Researcher: The target is bacterial 5-formyltetrahydrofolate cyclo-ligase: MSESKQKLRDKLQEARATMPADRREAENAALIANISYYLRSKRPQRVAAYVPTRTEPGGRMLLDALQSEVPAVILPVALDDGRMDWALYEGPTGLVPGPFGIREPSGTRLGPEAVNFCDVVIAPALACTPEGVRLGKGGGYYDRALATGVKGTSLTLLFNGEIREDITVEEHDLPVNIIITPAGVRNLGRT

The starting minibinder is: MELSDDELRELVAAFRKILAVYNRVPSDADMSPEDAALMEEIMEIYNKLSLDSLERFRRFAQE

A model of the two together, with the target as the first chain:
Amino acid sequence: MSESKQKLRDKLQEARATMPADRREAENAALIANISYYLRSKRPQRVAAYVPTRTEPGGRMLLDALQSEVPAVILPVALDDGRMDWALYEGPTGLVPGPFGIREPSGTRLGPEAVNFCDVVIAPALACTPEGVRLGKGGGYYDRALATGVKGTSLTLLFNGEIREDITVEEHDLPVNIIITPAGVRNLGRT
Amino acid sequence: MELSDDELRELVAAFRKILAVYNRVPSDADMSPEDAALMEEIMEIYNKLSLDSLERFRRFAQE
């Protein structure tokens, strides 16, 4: 099972890495517009997000778009014990190299529980089931963060074709409330 | 702000150009002064779009 999931993760990461540049650009523009529409409509005060790599949904422009919509965007800092700490996003000059090739915010740490006070949590995924169960990169960081007491809306950004039926769901997997693709916003109705 | 379809298509094209810059350069690399100025101009307009214009923007981005 874990080897099968890892094979699927590798396949999905390769598909993103080899995605034609024109397609990635078009899908990211639509994704950013869809998350902007959602945020402008809901006017959340605090949003937790991830720092996208070049090939992740939203790309590096995602954070600029979030910063323009939300008074406070917080970003993760990986801790040695598998938890995440958080700090405010203060623009691109406030990001420093972090583990796993992922950049991290350099500002004041807010504590691992800061995510529990966010109105929206944007969690990364390689894919989701139609019911919102994420397939992540395998480190479990966002699974643990989402399980700690998050009361806000969870959502995930995906490229077209990344809502999939072939993901094995585990007993304690927590689905997200919303999936956003280039095609639109899928509200799954769970609170 | 409401924009015409032609104006939105131009905005989409410019927005995608900035995404292409981010695809090509390291996250720490400086944009050219021209790209940085374009980015500022694009984001100023994008941030003022009405919800209706933003929805049309999204549709045009996929075409």

Modeller: All structures and outcomes here are computed predictions, with no binding measured.

Researcher: What does mutating the binder's leucine 54 to asparagine do?

Modeller: Predicted affinity falls sharply. Leu54, in helix 3, rests against the target's Ala33, Ser36 and Tyr37, and the mutant cannot be placed reliably. A polar amide probably suits that largely nonpolar patch poorly.

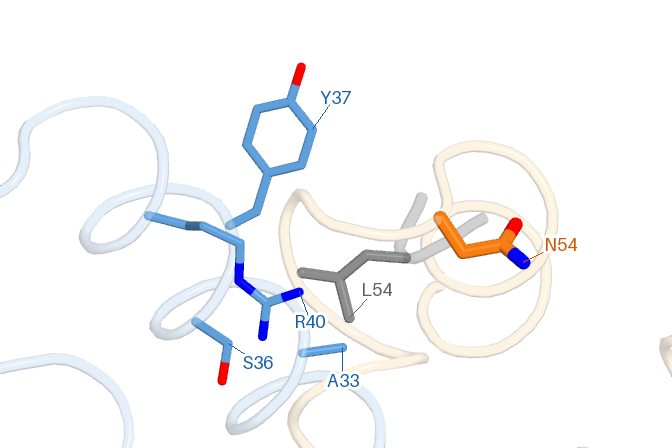
Leucine 54 (gray) to asparagine (orange), overlaid on the earlier pose, with target Ala33, Ser36, Tyr37 and Arg40 in blue. These views use one predicted model apiece and draw its polar contacts as dashes; the text goes by what most predictions agree on, which may be fewer bonds.

Researcher: And leucine 54 to methionine?

Modeller: Predicted binding is about the same, so leucine stays. Methionine still covers target Ala33 and Tyr37, trading Ser36 for Arg40. Another sizeable hydrophobic side chain can apparently do this job.

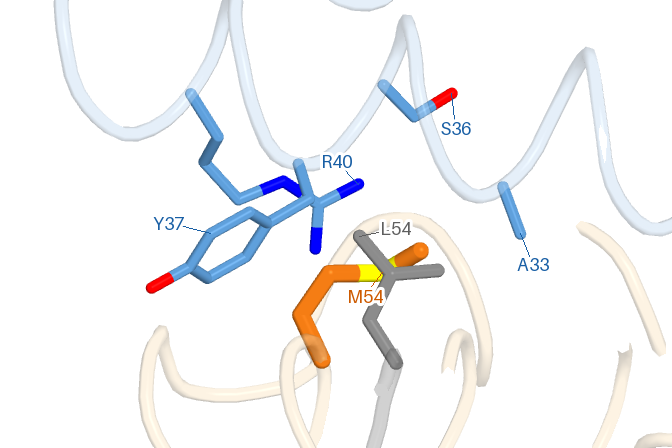
Leucine 54 to methionine, beside target Ala33, Ser36, Tyr37 and Arg40.

Researcher: In helix 1, what about arginine 16 to asparagine?

Modeller: That is predicted to diminish binding greatly. Arginine hydrogen-bonds to the backbone of target Asp22 and lies against Ala26. Asparagine only grazes Glu25, Ala26 and Ala29, and seems too short to make that bond.

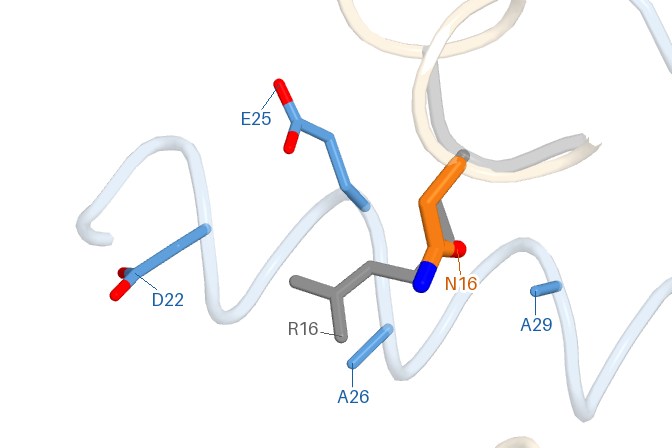
Arginine 16 to asparagine, with target Asp22, Glu25, Ala26 and Ala29.

Researcher: How does leucine 51 to glycine fare?

Modeller: Modelled affinity falls. This helix 3 position loses its contacts with target Tyr37 and Arg40. Glycine also makes a backbone more flexible, so the cost may come from loosening the helix.

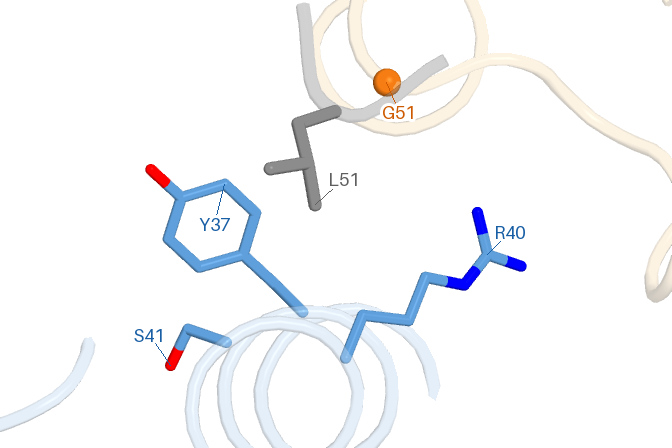
Leucine 51 to glycine, near target Tyr37, Arg40 and Ser41.

Researcher: Tyrosine 46 to threonine, in helix 2?

Modeller: It is predicted to diminish binding. Tyrosine leans on target Ser36 and hydrogen-bonds to it and to the Ile32 backbone. Threonine offers only a bond from its own backbone to Arg40, and is probably too small to replace the ring.

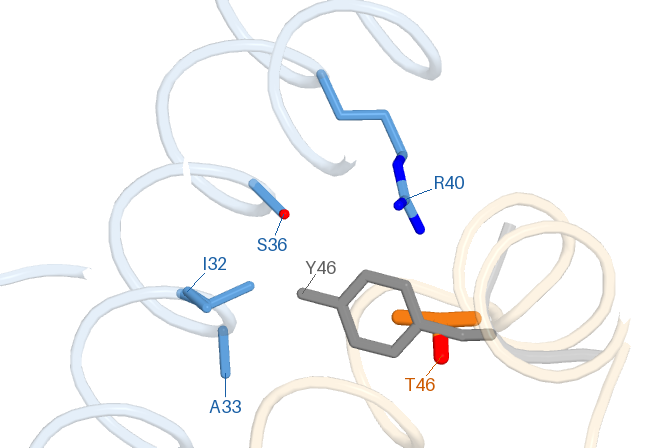
Tyrosine 46 to threonine, with target Ile32, Ala33, Ser36 and Arg40.

Researcher: And tyrosine 46 to glutamine?

Modeller: Computed affinity falls steeply. The mutant has no dependable bound arrangement, so its contacts cannot be read. A flexible, polar side chain may be a poor substitute for a flat ring against the target helix.

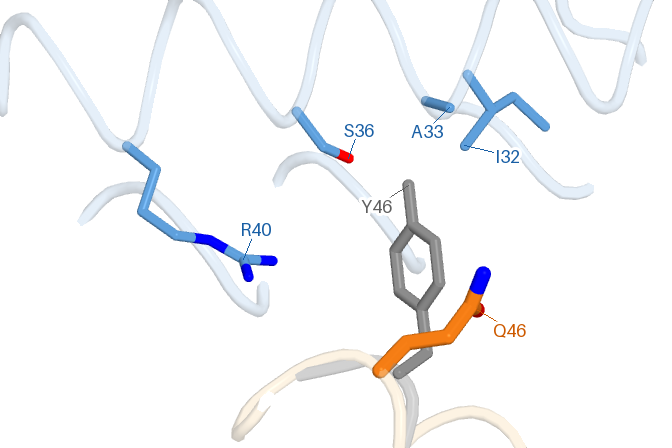
Tyrosine 46 to glutamine, overlaid on the earlier pose, with target Ile32, Ala33, Ser36 and Arg40.

Researcher: What happens with phenylalanine 15 to tryptophan?

Modeller: A large fall in affinity is predicted. From helix 1, both rings touch target Ala29, Ile32 and Met61, so those contacts do not explain it. Binder Leu54 loses target Ala33, which could mean that the bigger ring disturbs the neighbouring fit.

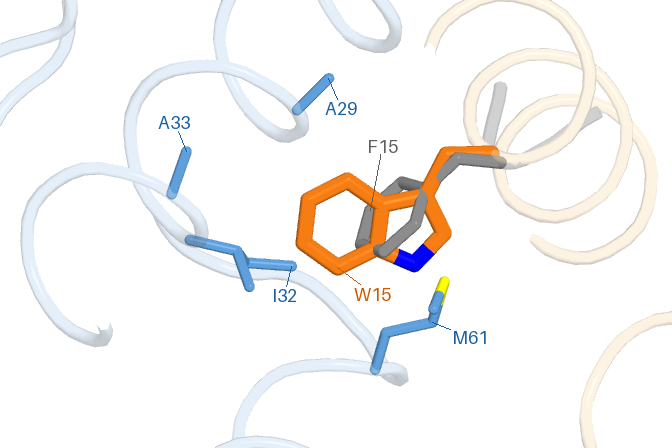
Phenylalanine 15 to tryptophan, among target Ala29, Ile32, Ala33 and Met61.

Researcher: What about leucine 51 to proline?

Modeller: Predicted affinity holds roughly level, and the working design keeps leucine. Proline, like glycine, has no lasting contact with target Tyr37 or Arg40, so that packing looks dispensable. Its rigidity near the start of the helix may explain why it fares better than glycine.

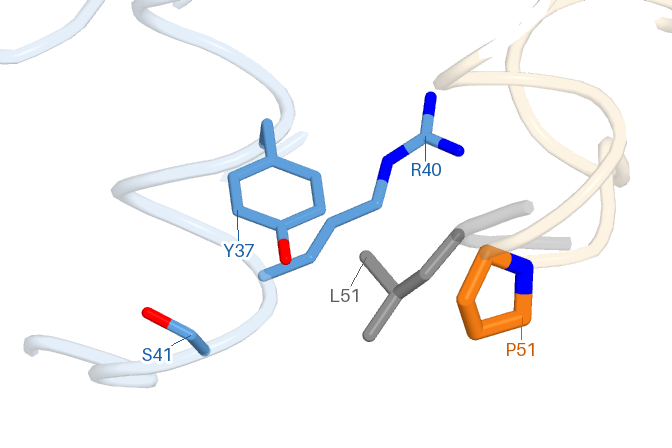
Leucine 51 to proline, near target Tyr37, Arg40 and Ser41.

Researcher: In the loop after helix 1, proline 26 to isoleucine?

Modeller: Modelled binding hardly changes, so proline remains. Both residues hydrogen-bond to target Arg60 through their backbone, which probably makes the side chain less important.

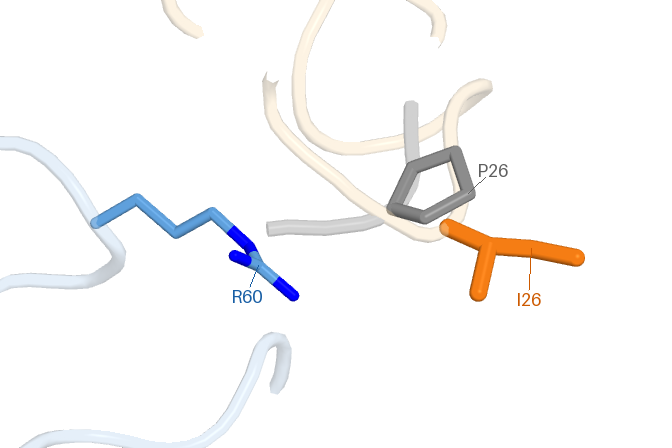
Proline 26 to isoleucine, beside target Arg60.

Researcher: Phenylalanine 15 to arginine?

Modeller: This mutation is predicted to diminish binding severely, and no trustworthy pose emerges. Burying a charge where the ring meets target Ala29, Ile32 and Met61 is likely costly, since none of those side chains can pair with it.

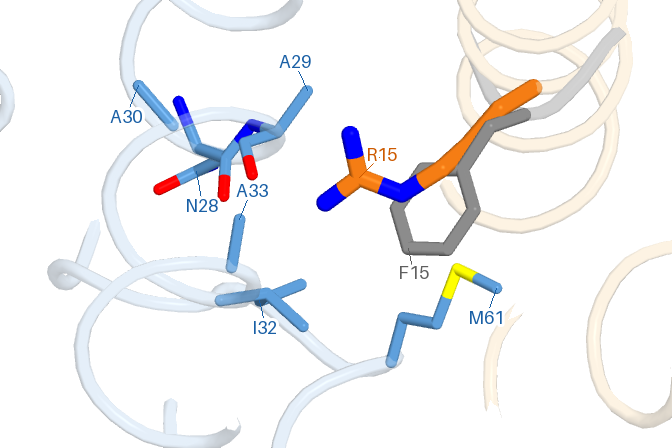
Phenylalanine 15 to arginine, overlaid on the earlier pose, with target Ala29, Ile32 and Met61.

Researcher: How does tyrosine 46 to asparagine compare with the working design?

Modeller: Its predicted affinity is lower. Asparagine keeps a hydrogen bond to target Ser36 and adds one from its backbone to Arg40, but loses the Ser36 packing and the bond to Ile32. Hydrogen bonding alone seems insufficient here.

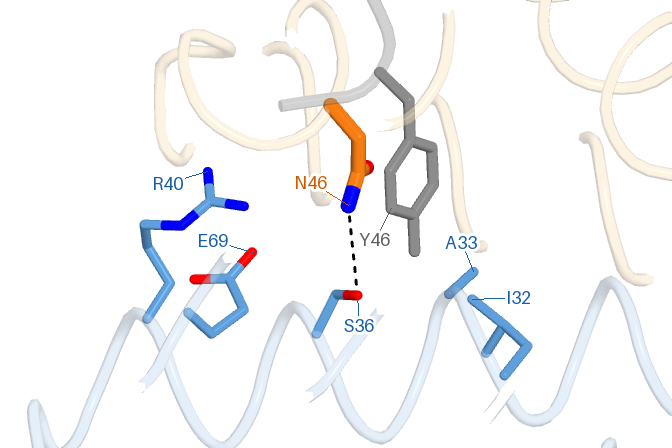
Tyrosine 46 to asparagine, with target Ile32, Ser36 and Arg40.

Researcher: What does tyrosine 22 to histidine do?

Modeller: It is predicted to boost binding, and this mutant becomes the working design. In helix 1, histidine preserves the packing against target Arg60 and Met61, without tyrosine's hydrogen bonds to Arg60 and Asp64. The smaller ring may fit more comfortably, though the contacts give no clear reason for the gain.

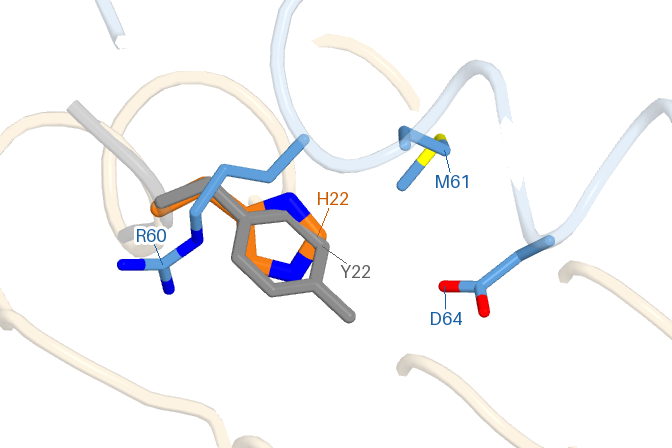
Tyrosine 22 to histidine, beside target Arg60, Met61 and Asp64.

Researcher: On that background, leucine 19 to tyrosine?

Modeller: Computed affinity falls, so leucine is retained. It sits in helix 1 against target Glu25, Asn28, Ala29 and Met61. Tyrosine gives up Ala29 and hydrogen-bonds to the Gly58 backbone, while binder Arg16 loses a salt bridge to target Asp22. The added bulk may displace its neighbours.

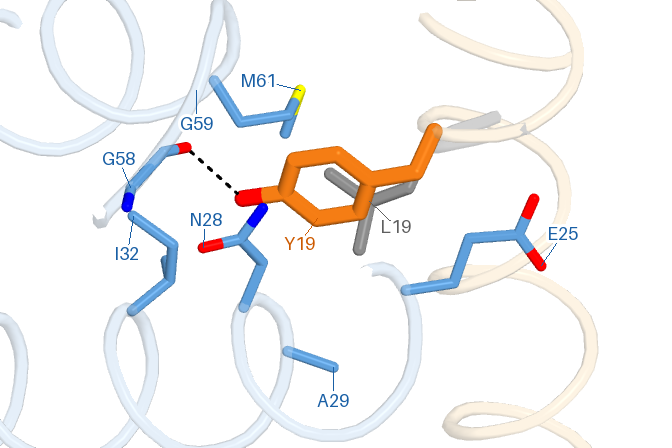
Leucine 19 to tyrosine, among target Glu25, Asn28, Ala29, Gly58 and Met61.

Researcher: And arginine 58 to glutamine, in helix 3?

Modeller: Predicted affinity rises, and the mutation is carried forward with His22. Glutamine stays against target Ala30 and Asn34, dropping arginine's contact with Ala33 and its hydrogen bond to the Ala183 backbone. Those losses do not explain a rise, but a shorter, neutral side chain may be easier to accommodate.

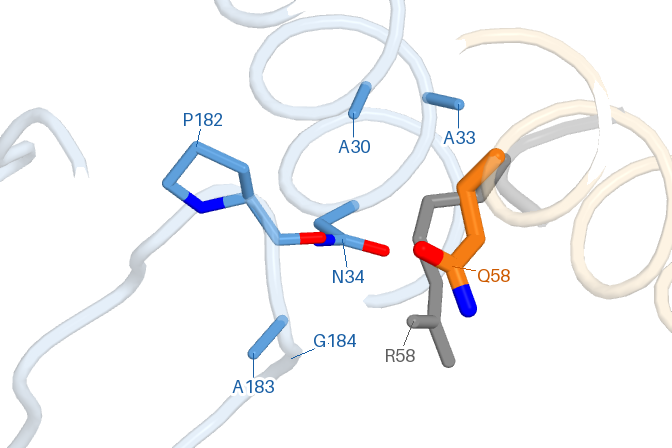
Arginine 58 to glutamine, with target Ala30, Ala33, Asn34, Pro182 and Ala183.

Researcher: What about methionine 39 to lysine?

Modeller: Lysine is predicted to boost binding, and joins the working design. Methionine, in helix 2, lies against target Met61 and Asp64, whereas lysine forms a salt bridge with Asp64. A positive charge plausibly suits that acidic neighbour better than a nonpolar chain does.

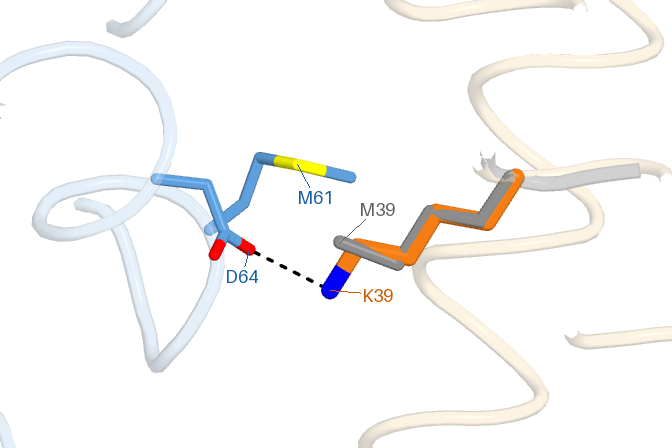
Methionine 39 to lysine, beside target Met61 and Asp64.

Researcher: Tyrosine 46 to phenylalanine?

Modeller: Expected affinity is essentially unchanged, so tyrosine stays. Phenylalanine loses the hydrogen bonds to target Ile32, Ala33 and Ser36 but nestles against those same residues. Together with the threonine, glutamine and asparagine mutants, this suggests that the ring matters more than its hydroxyl.

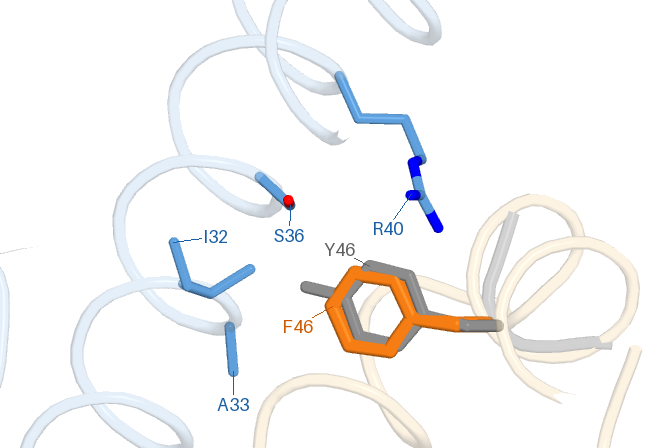
Tyrosine 46 to phenylalanine, with target Ile32, Ala33, Ser36 and Arg40.

Researcher: And asparagine 23 to aspartate?

Modeller: Predicted binding is much the same, and the mutation is not kept. Asparagine, late in helix 1, only brushes target Arg24, Glu25 and Arg54. Aspartate makes salt bridges with both arginines, but the cost of drawing charges out of water may cancel the benefit.

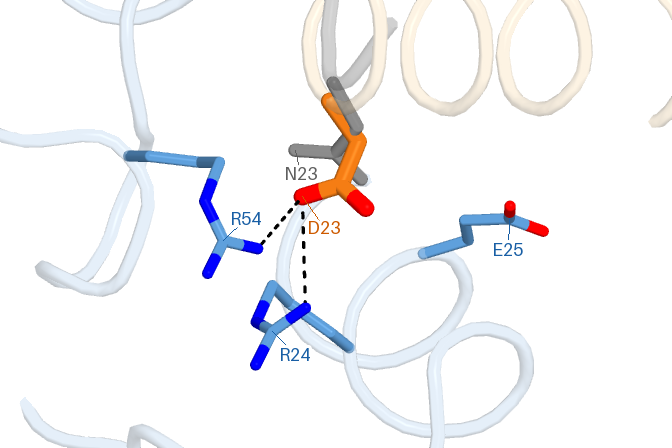
Asparagine 23 to aspartate, near target Arg24, Glu25 and Arg54.

Researcher: Which design ranks highest overall?

Modeller: The one combining tyrosine 22 to histidine, arginine 58 to glutamine and methionine 39 to lysine. Its predicted binding is far stronger than the starting design's, and its interface is modelled with confidence.

Its sequence is: MELSDDELRELVAAFRKILAVHNRVPSDADMSPEDAALKEEIMEIYNKLSLDSLERFQRFAQE

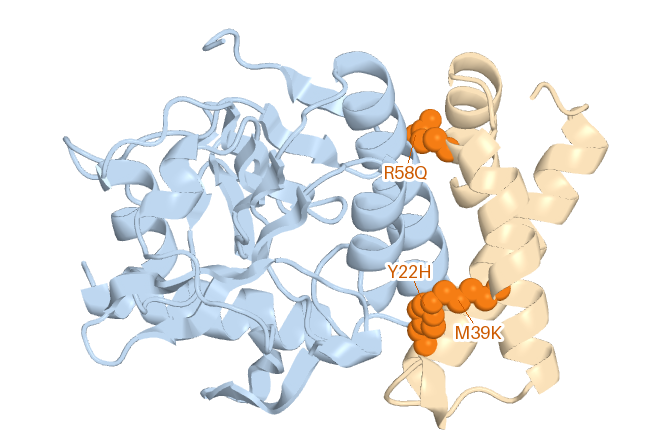
The final complex, with the target pale blue, the binder pale orange and the mutated side chains His22, Lys39 and Gln58 as orange spheres.

Researcher: What does this target want from a binder?

Modeller: The predictions favor a closely fitted hydrophobic centre. Binder Phe15 and Leu19 cover the patch around target Ala29 and Met61, an aromatic ring at position 46 meets target Ile32 and Ser36, and leucine or methionine at 54 covers target Ala33 and Tyr37. Around that centre, they favor arginine at 16 reaching target Asp22, histidine at 22 against target Arg60 and Met61, lysine at 39 paired with target Asp64, and glutamine at 58 beside target Ala30 and Asn34.

On the binder, they argue against extra bulk at 15 or 19, arginine at 15, asparagine at 16 or 54, nonaromatic polar residues at 46, and glycine at 51. Positions 23 and 26 tolerate the substitutions tried, and an added hydrogen bond or salt bridge does not by itself ensure higher predicted affinity.